Substitutions in a minibinder against a Bacillaceae SHSP domain-containing protein

The target was an SHSP domain-containing protein from Bacillaceae: MNGKDENAPFDSKLIENWFEQFFLDPLTTYLDETVFRIDLFETENEFIVEALLPSCQKENIHVAVNGQELSIKVKDHKKNHPHSHNYKIRTVTFPMSIDELKIDTRFEHDILEIKLYKKDK

The starting minibinder was: RPPFPVRGELYDDPEEAAAPPFPALRVERVPGSVLFILRVRVEGDLFYRLQAEVPADPEREALARRFFESAAERFERFLRYLRR

The two are predicted to dock like this:
Amino acid sequence: MNGKDENAPFDSKLIENWFEQFFLDPLTTYLDETVFRIDLFETENEFIVEALLPSCQKENIHVAVNGQELSIKVKDHKKNHPHSHNYKIRTVTFPMSIDELKIDTRFEHDILEIKLYKKDK
Amino acid sequence: RPPFPVRGELYDDPEEAAAPPFPALRVERVPGSVLFILRVRVEGDLFYRLQAEVPADPEREALARRFFESAAERFERFLRYLRR
């Protein structure tokens, strides 16, 4: 039902939910500062996760999906620790299983973009 | 939790849509407090306003400024996705 017009596509609940559930969450702020920054966005058709990974090589970035969780692991590739288990990880938990969703990843300009496409209905 | 109460609301303002660049962060001093008001243009005449009143204290003001500047950047990225 497109009541008003085609130039008002935003569901205000998406903006309010993002504000309340993600951006104001103090754990998100803490982890952004101590591990690496991520952002979670939701549109009608997509979930989008962005990770800010400065000075990172694509080969050291690993994205995995398991059930409701998306994880981003970034290896510390400093040459002084070639056998180290040093890496940083962030995990995003979704309200549903994401195992079957189409996922598209892109790493450009120090930003890892992960799109998960919602199923119709 | 943010160290100060933050409020946000979506609103229409055709007059504001003609104004200079968004996001626009306004910082106003009042007795005992500092008001932070961030306005982000969502689309056309539709805006989102995020605001807080924090005690006049250099440490809290600096924290609030960092918070609002980060919010502006993140809202713009969110809006870019919503505009598709």

All structures and outcomes here were computed rather than measured, and real binding may differ.

Trial 1 made A71L/F75S in the second helix of the starting binder, the initial working design. The pair was predicted to impair binding and was dropped. Binder A71 had rested against target F23, and binder F75 against target I15 and W18. The variant could not be placed reliably on the target. Leucine may have crowded a small space, or polar serine may have left a hydrophobic patch uncovered.

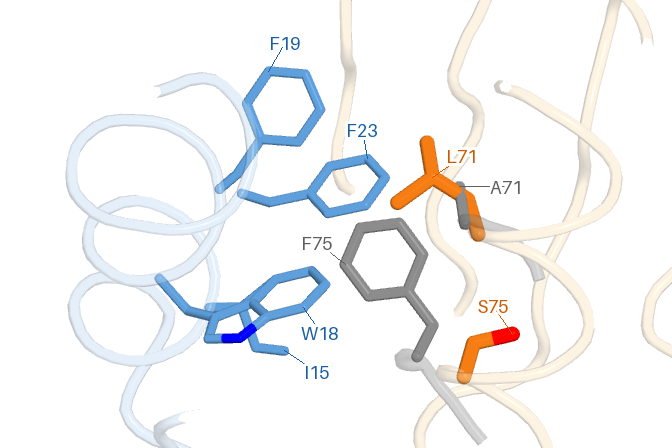
A71L/F75S laid onto the earlier design's pose, with old side chains in gray, new ones in orange and target I15, W18, F19 and F23 in blue. The close-ups each come from a single predicted structure, whose polar contacts are dashed; only those that persist from model to model count as bonds in the text.

Trial 2 introduced A24S/S70D, and the modelled interaction got weaker. Binder A24, in the second strand, had no consistent target contact, while S70, in the second helix, only grazed target F23 and R37. These sparse contacts did not explain the loss, and the variant's placement was uncertain. The working design stayed as it was.

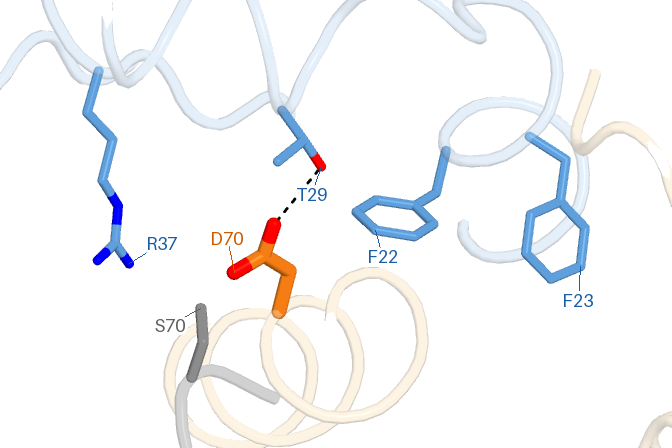
S70D beside target F22, F23, T29 and R37.

In trial 3, Y48F/L82Y was predicted to impair binding greatly and was discarded. Binder Y48, in the fourth strand, had touched target I15. Binder L82, at the end of the second helix, had sat among target F10, L14, I15 and T43. A bulky tyrosine with a hydroxyl might have fitted that largely nonpolar site poorly, but no dependable complex emerged to show it.

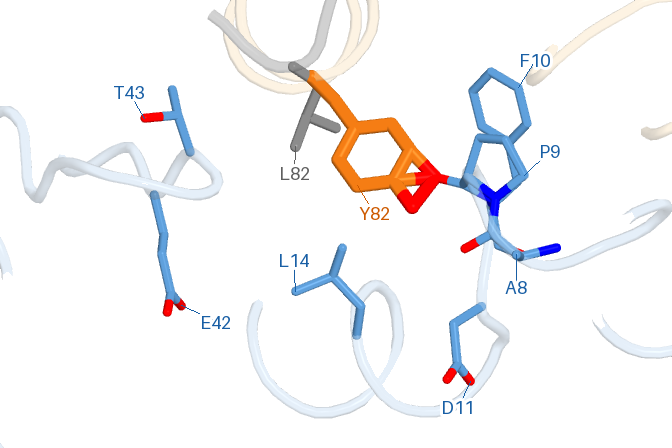
L82Y with nearby target residues, including F10, D11, L14 and T43.

Trial 4, Y48F/F78L, left predicted binding about the same. Binder F48 kept target I15 and added F19. In the binder's second helix, leucine at 78 retained target I15, W18 and F41 but lost L14. Both replacements were hydrophobic, and small gains may have offset the lost contact. Neither was carried forward.

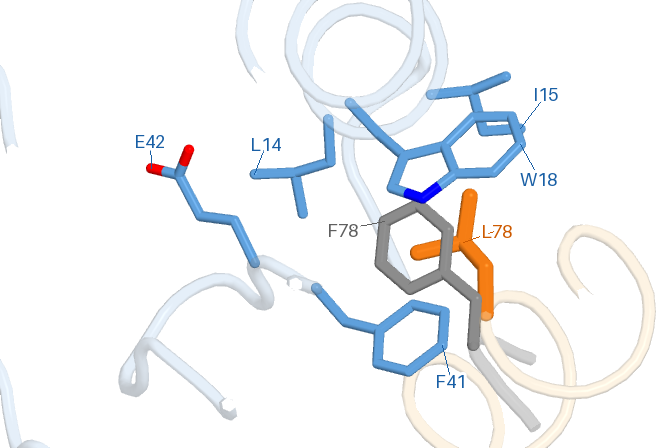
F78L among target L14, I15, W18, F41 and E42.

With L10W/D12R in trial 5, the modelled interaction got much stronger, and this became the working design. Both positions lay in the binder's first strand. Where leucine had reached only target S12, tryptophan spread across N7, P9, S12, I15 and E16 and formed a hydrogen bond to E16. Binder R12 merely brushed target E6. Tryptophan, with its broad ring and hydrogen-bond donor, seemed the likelier contributor, although this trial did not separate the two.

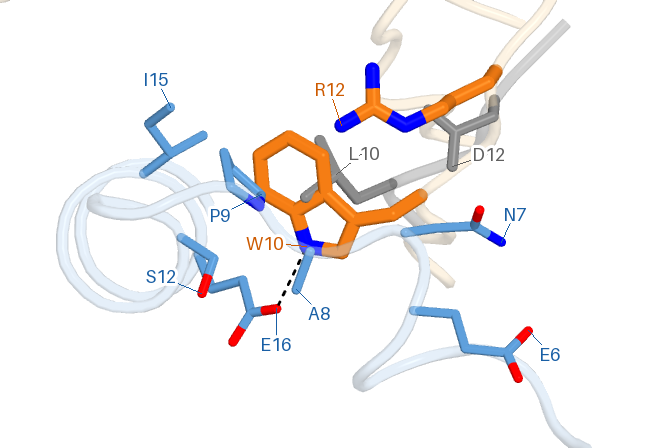
L10W/D12R alongside target E6, N7, A8, P9, S12, I15 and E16.

Trial 6 combined P2I/F78L, which was predicted to impair binding severely and was not kept. In the binder's opening loop, P2 had leaned on target L24, whereas isoleucine only skimmed F23, L24 and P26. Nearby binder F4 and V6 lost target F23, and leucine at 78 gave up target L14 and E42. Since F78L had been tolerated in trial 4, a shifted loop was a possible cause, but the background and accompanying substitution differed there.

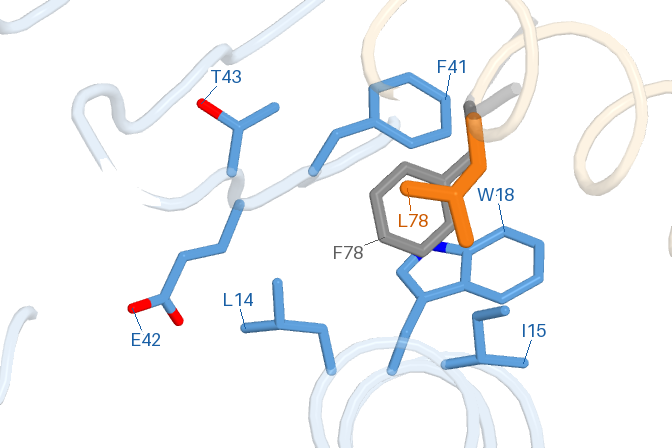
F78L with target L14, I15, W18, F41, E42 and T43.

V42F/L46F, in trial 7, made the modelled interaction much weaker and was set aside. Binder V42, in the third strand, had met target I15, and binder L46, in the fourth, had met target P9. The larger rings may have prevented the sheet from settling against the target, though the variant's position was too uncertain to confirm this.

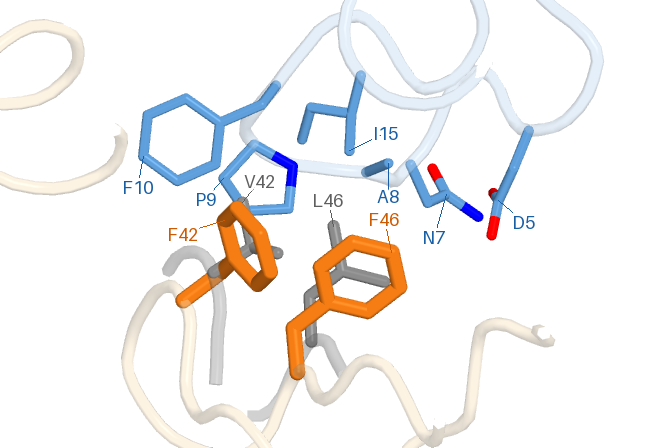
V42F/L46F near target D5, N7, A8, P9, F10 and I15.

Trial 8 placed F68Y/F75V in the second helix, with no appreciable change in predicted binding. Tyrosine at 68 preserved the contact with target F23. Valine at 75 kept target W18 and F19 but no longer reached I15, while binder L38 picked up target F19. A smaller hydrophobic residue thus seemed acceptable at 75, at least in this pairing. The working design was unchanged.

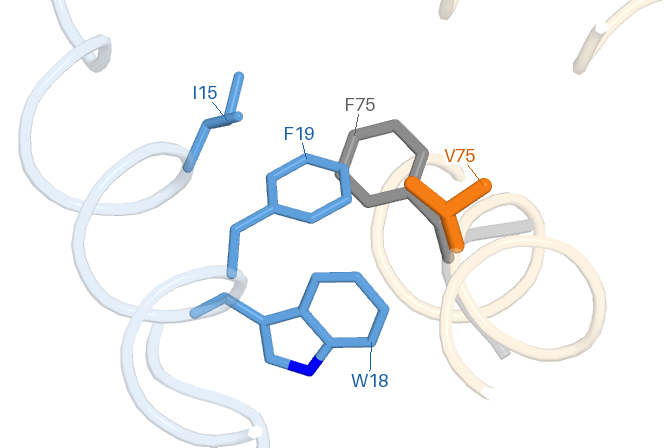
F75V facing target I15, W18 and F19.

The single substitution F67Q in trial 9 was predicted to improve binding and joined the working design. Glutamine at this second-helix position lay against target F23, as phenylalanine had, and binder S70 gained contact with target F22. Glutamine can offer its methylene groups to a ring while its amide faces water, which may have suited this site. The contacts alone gave only a partial explanation.

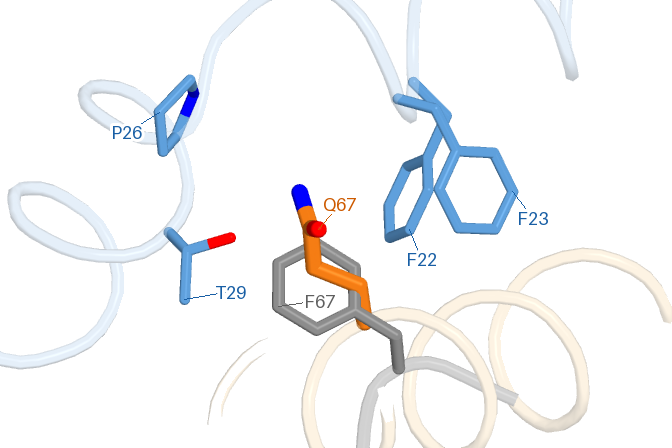
F67Q next to target F22, F23, P26 and T29.

In trial 10, L82V made the modelled interaction far weaker. Leucine at this end of the binder's second helix had touched target I15 and T43, whereas valine touched F10 and L14 instead. Valine is shorter and branches close to the backbone, which also makes it less favorable in a helix. Shape therefore appeared to matter here as well as hydrophobicity, and leucine stayed.

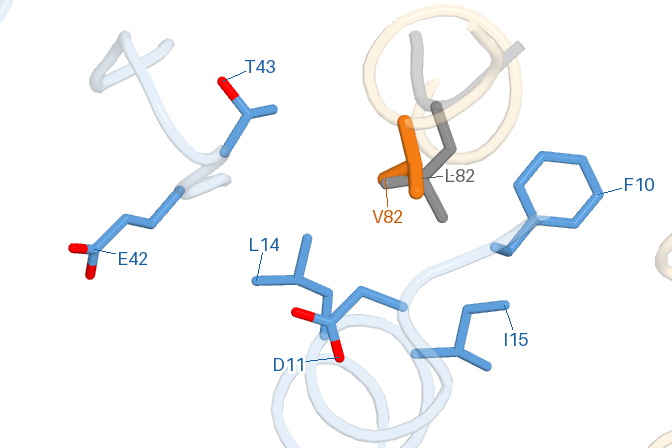
L82V among target F10, D11, L14, I15, E42 and T43.

Trial 11, P20D/F78A, was predicted to impair binding greatly and was dropped. Binder loop position 20 made no lasting target contact in either form. Alanine at 78 lost target L14, I15 and E42, kept W18 and F41, and added F22, while binder R74 lost target W18. Removing the ring plausibly left a hollow and shifted the helix, although an indirect effect of P20D could not be excluded.

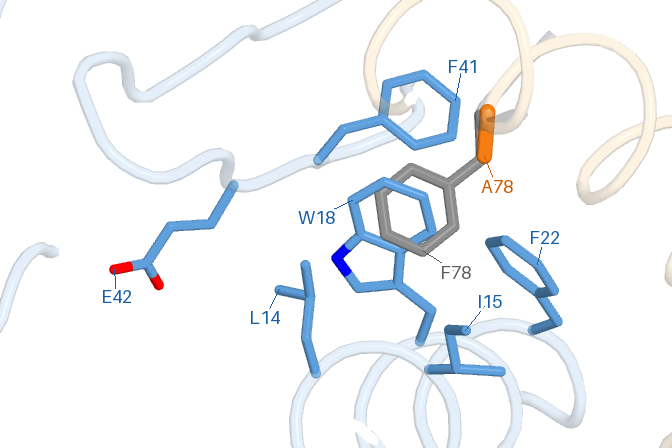
F78A with target L14, I15, W18, F22, F41 and E42.

Trial 12 changed the opening loop with R1E/F4Y, and the modelled interaction got much weaker. Binder R1 had lightly touched target L24, but glutamate found no regular partner. The ring at binder position 4 moved from target F23 to L24, and binder L50 also lost target F23. The reversed charge or the added hydroxyl may have repositioned the loop along this nonpolar surface. Neither substitution was kept.

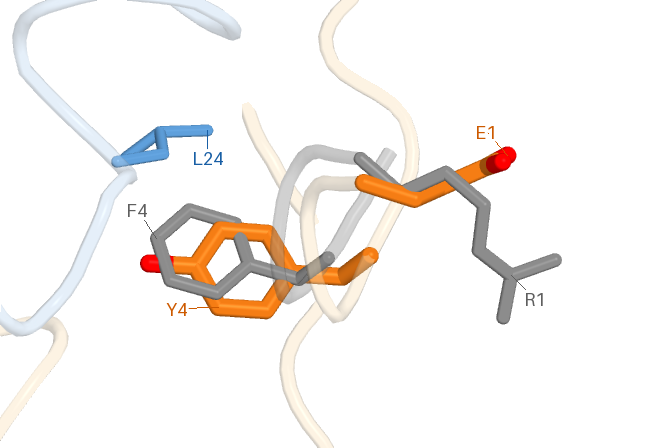
R1E/F4Y near target L24, with the old binder laid onto the new pose.

In trial 13, P2L/I37T was predicted to improve binding, and both substitutions entered the working design. Leucine at loop position 2 gave up proline's contact with target L24, and position 37, in the binder's third strand, had no persistent target contact before or after. Binder L50 again lost target F23, so that loss alone was unlikely to account for trial 12. The contacts did not explain this improvement.

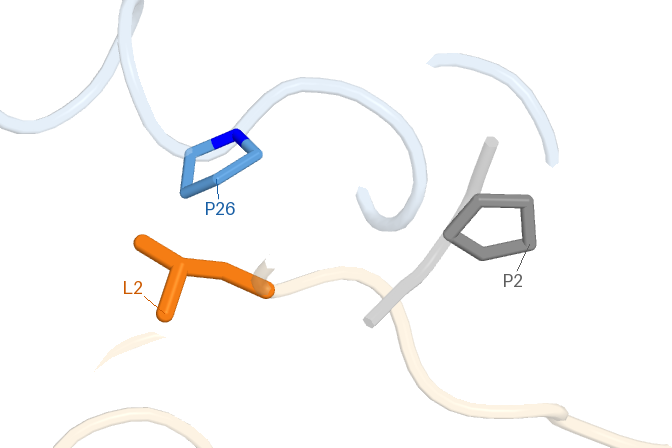
P2L and target P26, with the old binder laid onto the new pose.

Trial 14 made V42A/R77Y, which gave a far weaker modelled interaction and was discarded. Binder V42 had contacted target I15. Binder R77, in the second helix, had lain along target F41 and formed a salt bridge with E50. Alanine offers less hydrophobic surface and tyrosine cannot supply the positive charge, so either could have hurt. No trustworthy arrangement of the new complex was obtained.

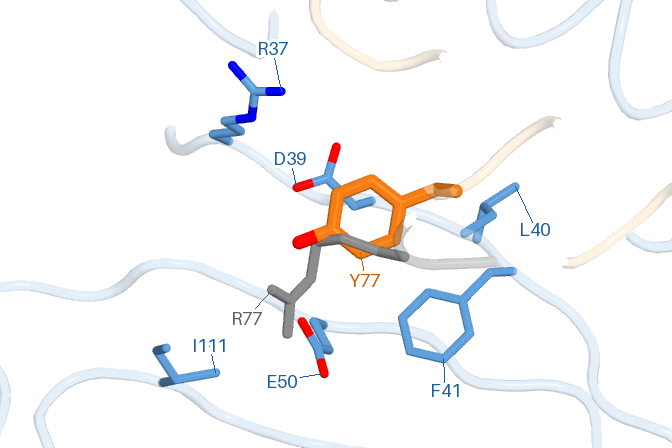
R77Y beside target R37, D39, L40, F41, E50 and I111.

W10L, in trial 15, was predicted to impair binding sharply, so tryptophan remained. It had covered target N7, A8, P9, S12, I15 and E16 and hydrogen-bonded to E16, whereas leucine scarcely reached S12. Binder L46 also lost target N7 and P9. Binder R12 was still present and even gained a salt bridge with target D5, so this reversal isolated the importance of W10 and supported it as the main source of the gain in trial 5.

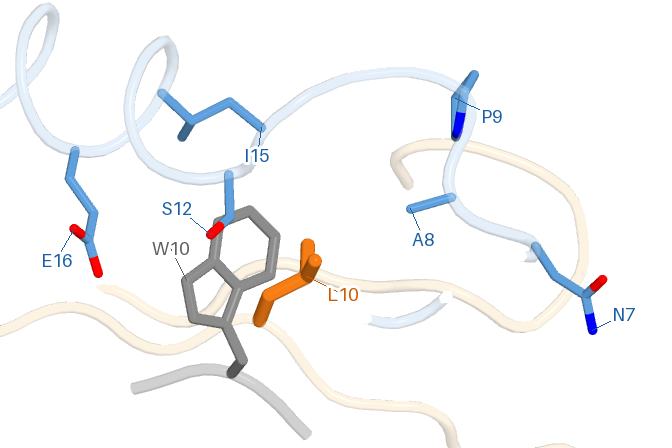
W10L alongside target N7, A8, P9, S12, I15 and E16.

With F78K in trial 16, the modelled interaction became much weaker. Lysine kept target W18 and F41, reached D39 and formed a hydrogen bond to the backbone of L40, but it lost L14, I15 and E42. The new polar contacts apparently did not repay the cost of replacing a ring with a charge in a largely hydrophobic pocket. The working design kept F78.

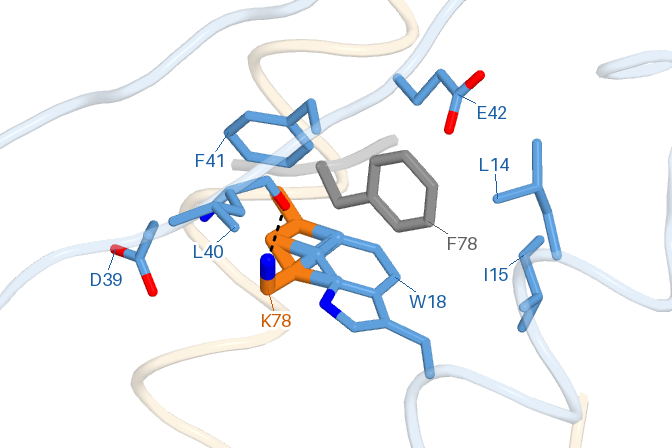
F78K among target L14, I15, W18, D39, L40, F41 and E42.

Trial 17 put R74T/L82I into the second helix, and the pair was predicted to impair binding greatly. Binder R74 had stretched along target W18 and F22, formed salt bridges with D32 and D39, and hydrogen-bonded to the backbone of I38. Threonine still touched target W18 and D39 but made none of those bonds. Isoleucine at 82 kept target I15 and T43 and added L14. Losing arginine seemed the likelier cause, though isoleucine branches like the valine that fared badly in trial 10. Both were dropped.

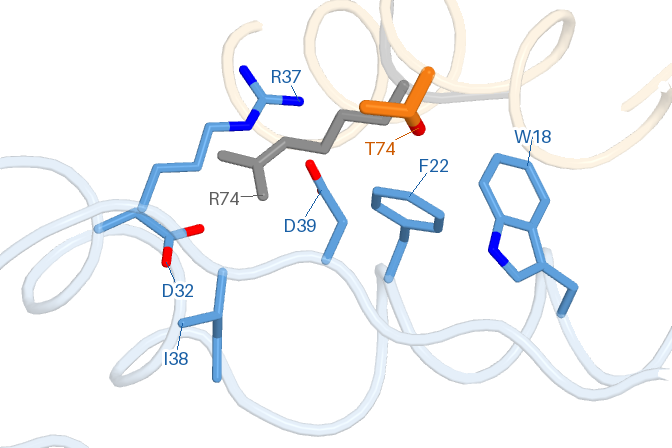
R74T with target W18, F22, D32, R37, I38 and D39.

In trial 18, F75Y made the modelled interaction weaker and was not adopted. Tyrosine held target W18 and F19 but lost I15, and binder F78 lost target E42. Valine at 75 had also lost target I15 in trial 8 without an overall penalty, so the bulk or polarity of the added hydroxyl was a more plausible explanation.

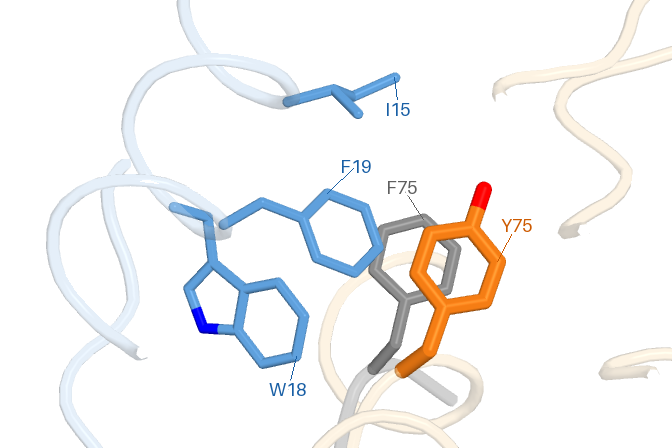
F75Y facing target I15, W18 and F19.

The best design overall carried P2L/L10W/D12R/I37T/F67Q and was predicted to bind far better than the start, with a confidently modelled interface: RLPFPVRGEWYRDPEEAAAPPFPALRVERVPGSVLFTLRVRVEGDLFYRLQAEVPADPEREALARRQFESAAERFERFLRYLRR

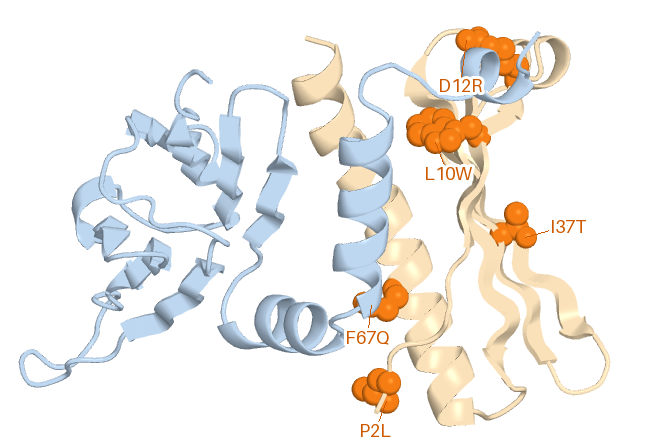
The whole final complex, with the target in pale blue, the binder in pale orange and the side chains of P2L/L10W/D12R/I37T/F67Q as orange spheres.

The predictions favored a binder that covered the target's hydrophobic L14, I15, W18, F19, F22 and F23 with its second helix and sheet. Single substitutions gave the clearest guidance on the binder: tryptophan at 10 to span target residues from N7 to E16 and hydrogen-bond to E16, a large hydrophobic residue at 78, leucine rather than valine at 82, a nonpolar residue at 75, and glutamine rather than phenylalanine at 67. Valine at 75 and leucine at 78 were each tolerated in one pairing, without improving it.

Around this core, the favored model paired binder R74 with target D32 and D39, and binder R77 with target E50, while binder Y81 hydrogen-bonded to target E50 and E113. The case for these was less direct, since the arginines were changed only alongside other residues and Y81 was never varied. The predictions disfavored shrinking binder W10 or L82, placing lysine at 78 and adding a hydroxyl at 75. Paired substitutions also argued, less firmly, against alanine at 78 and against either enlarging or trimming binder V42.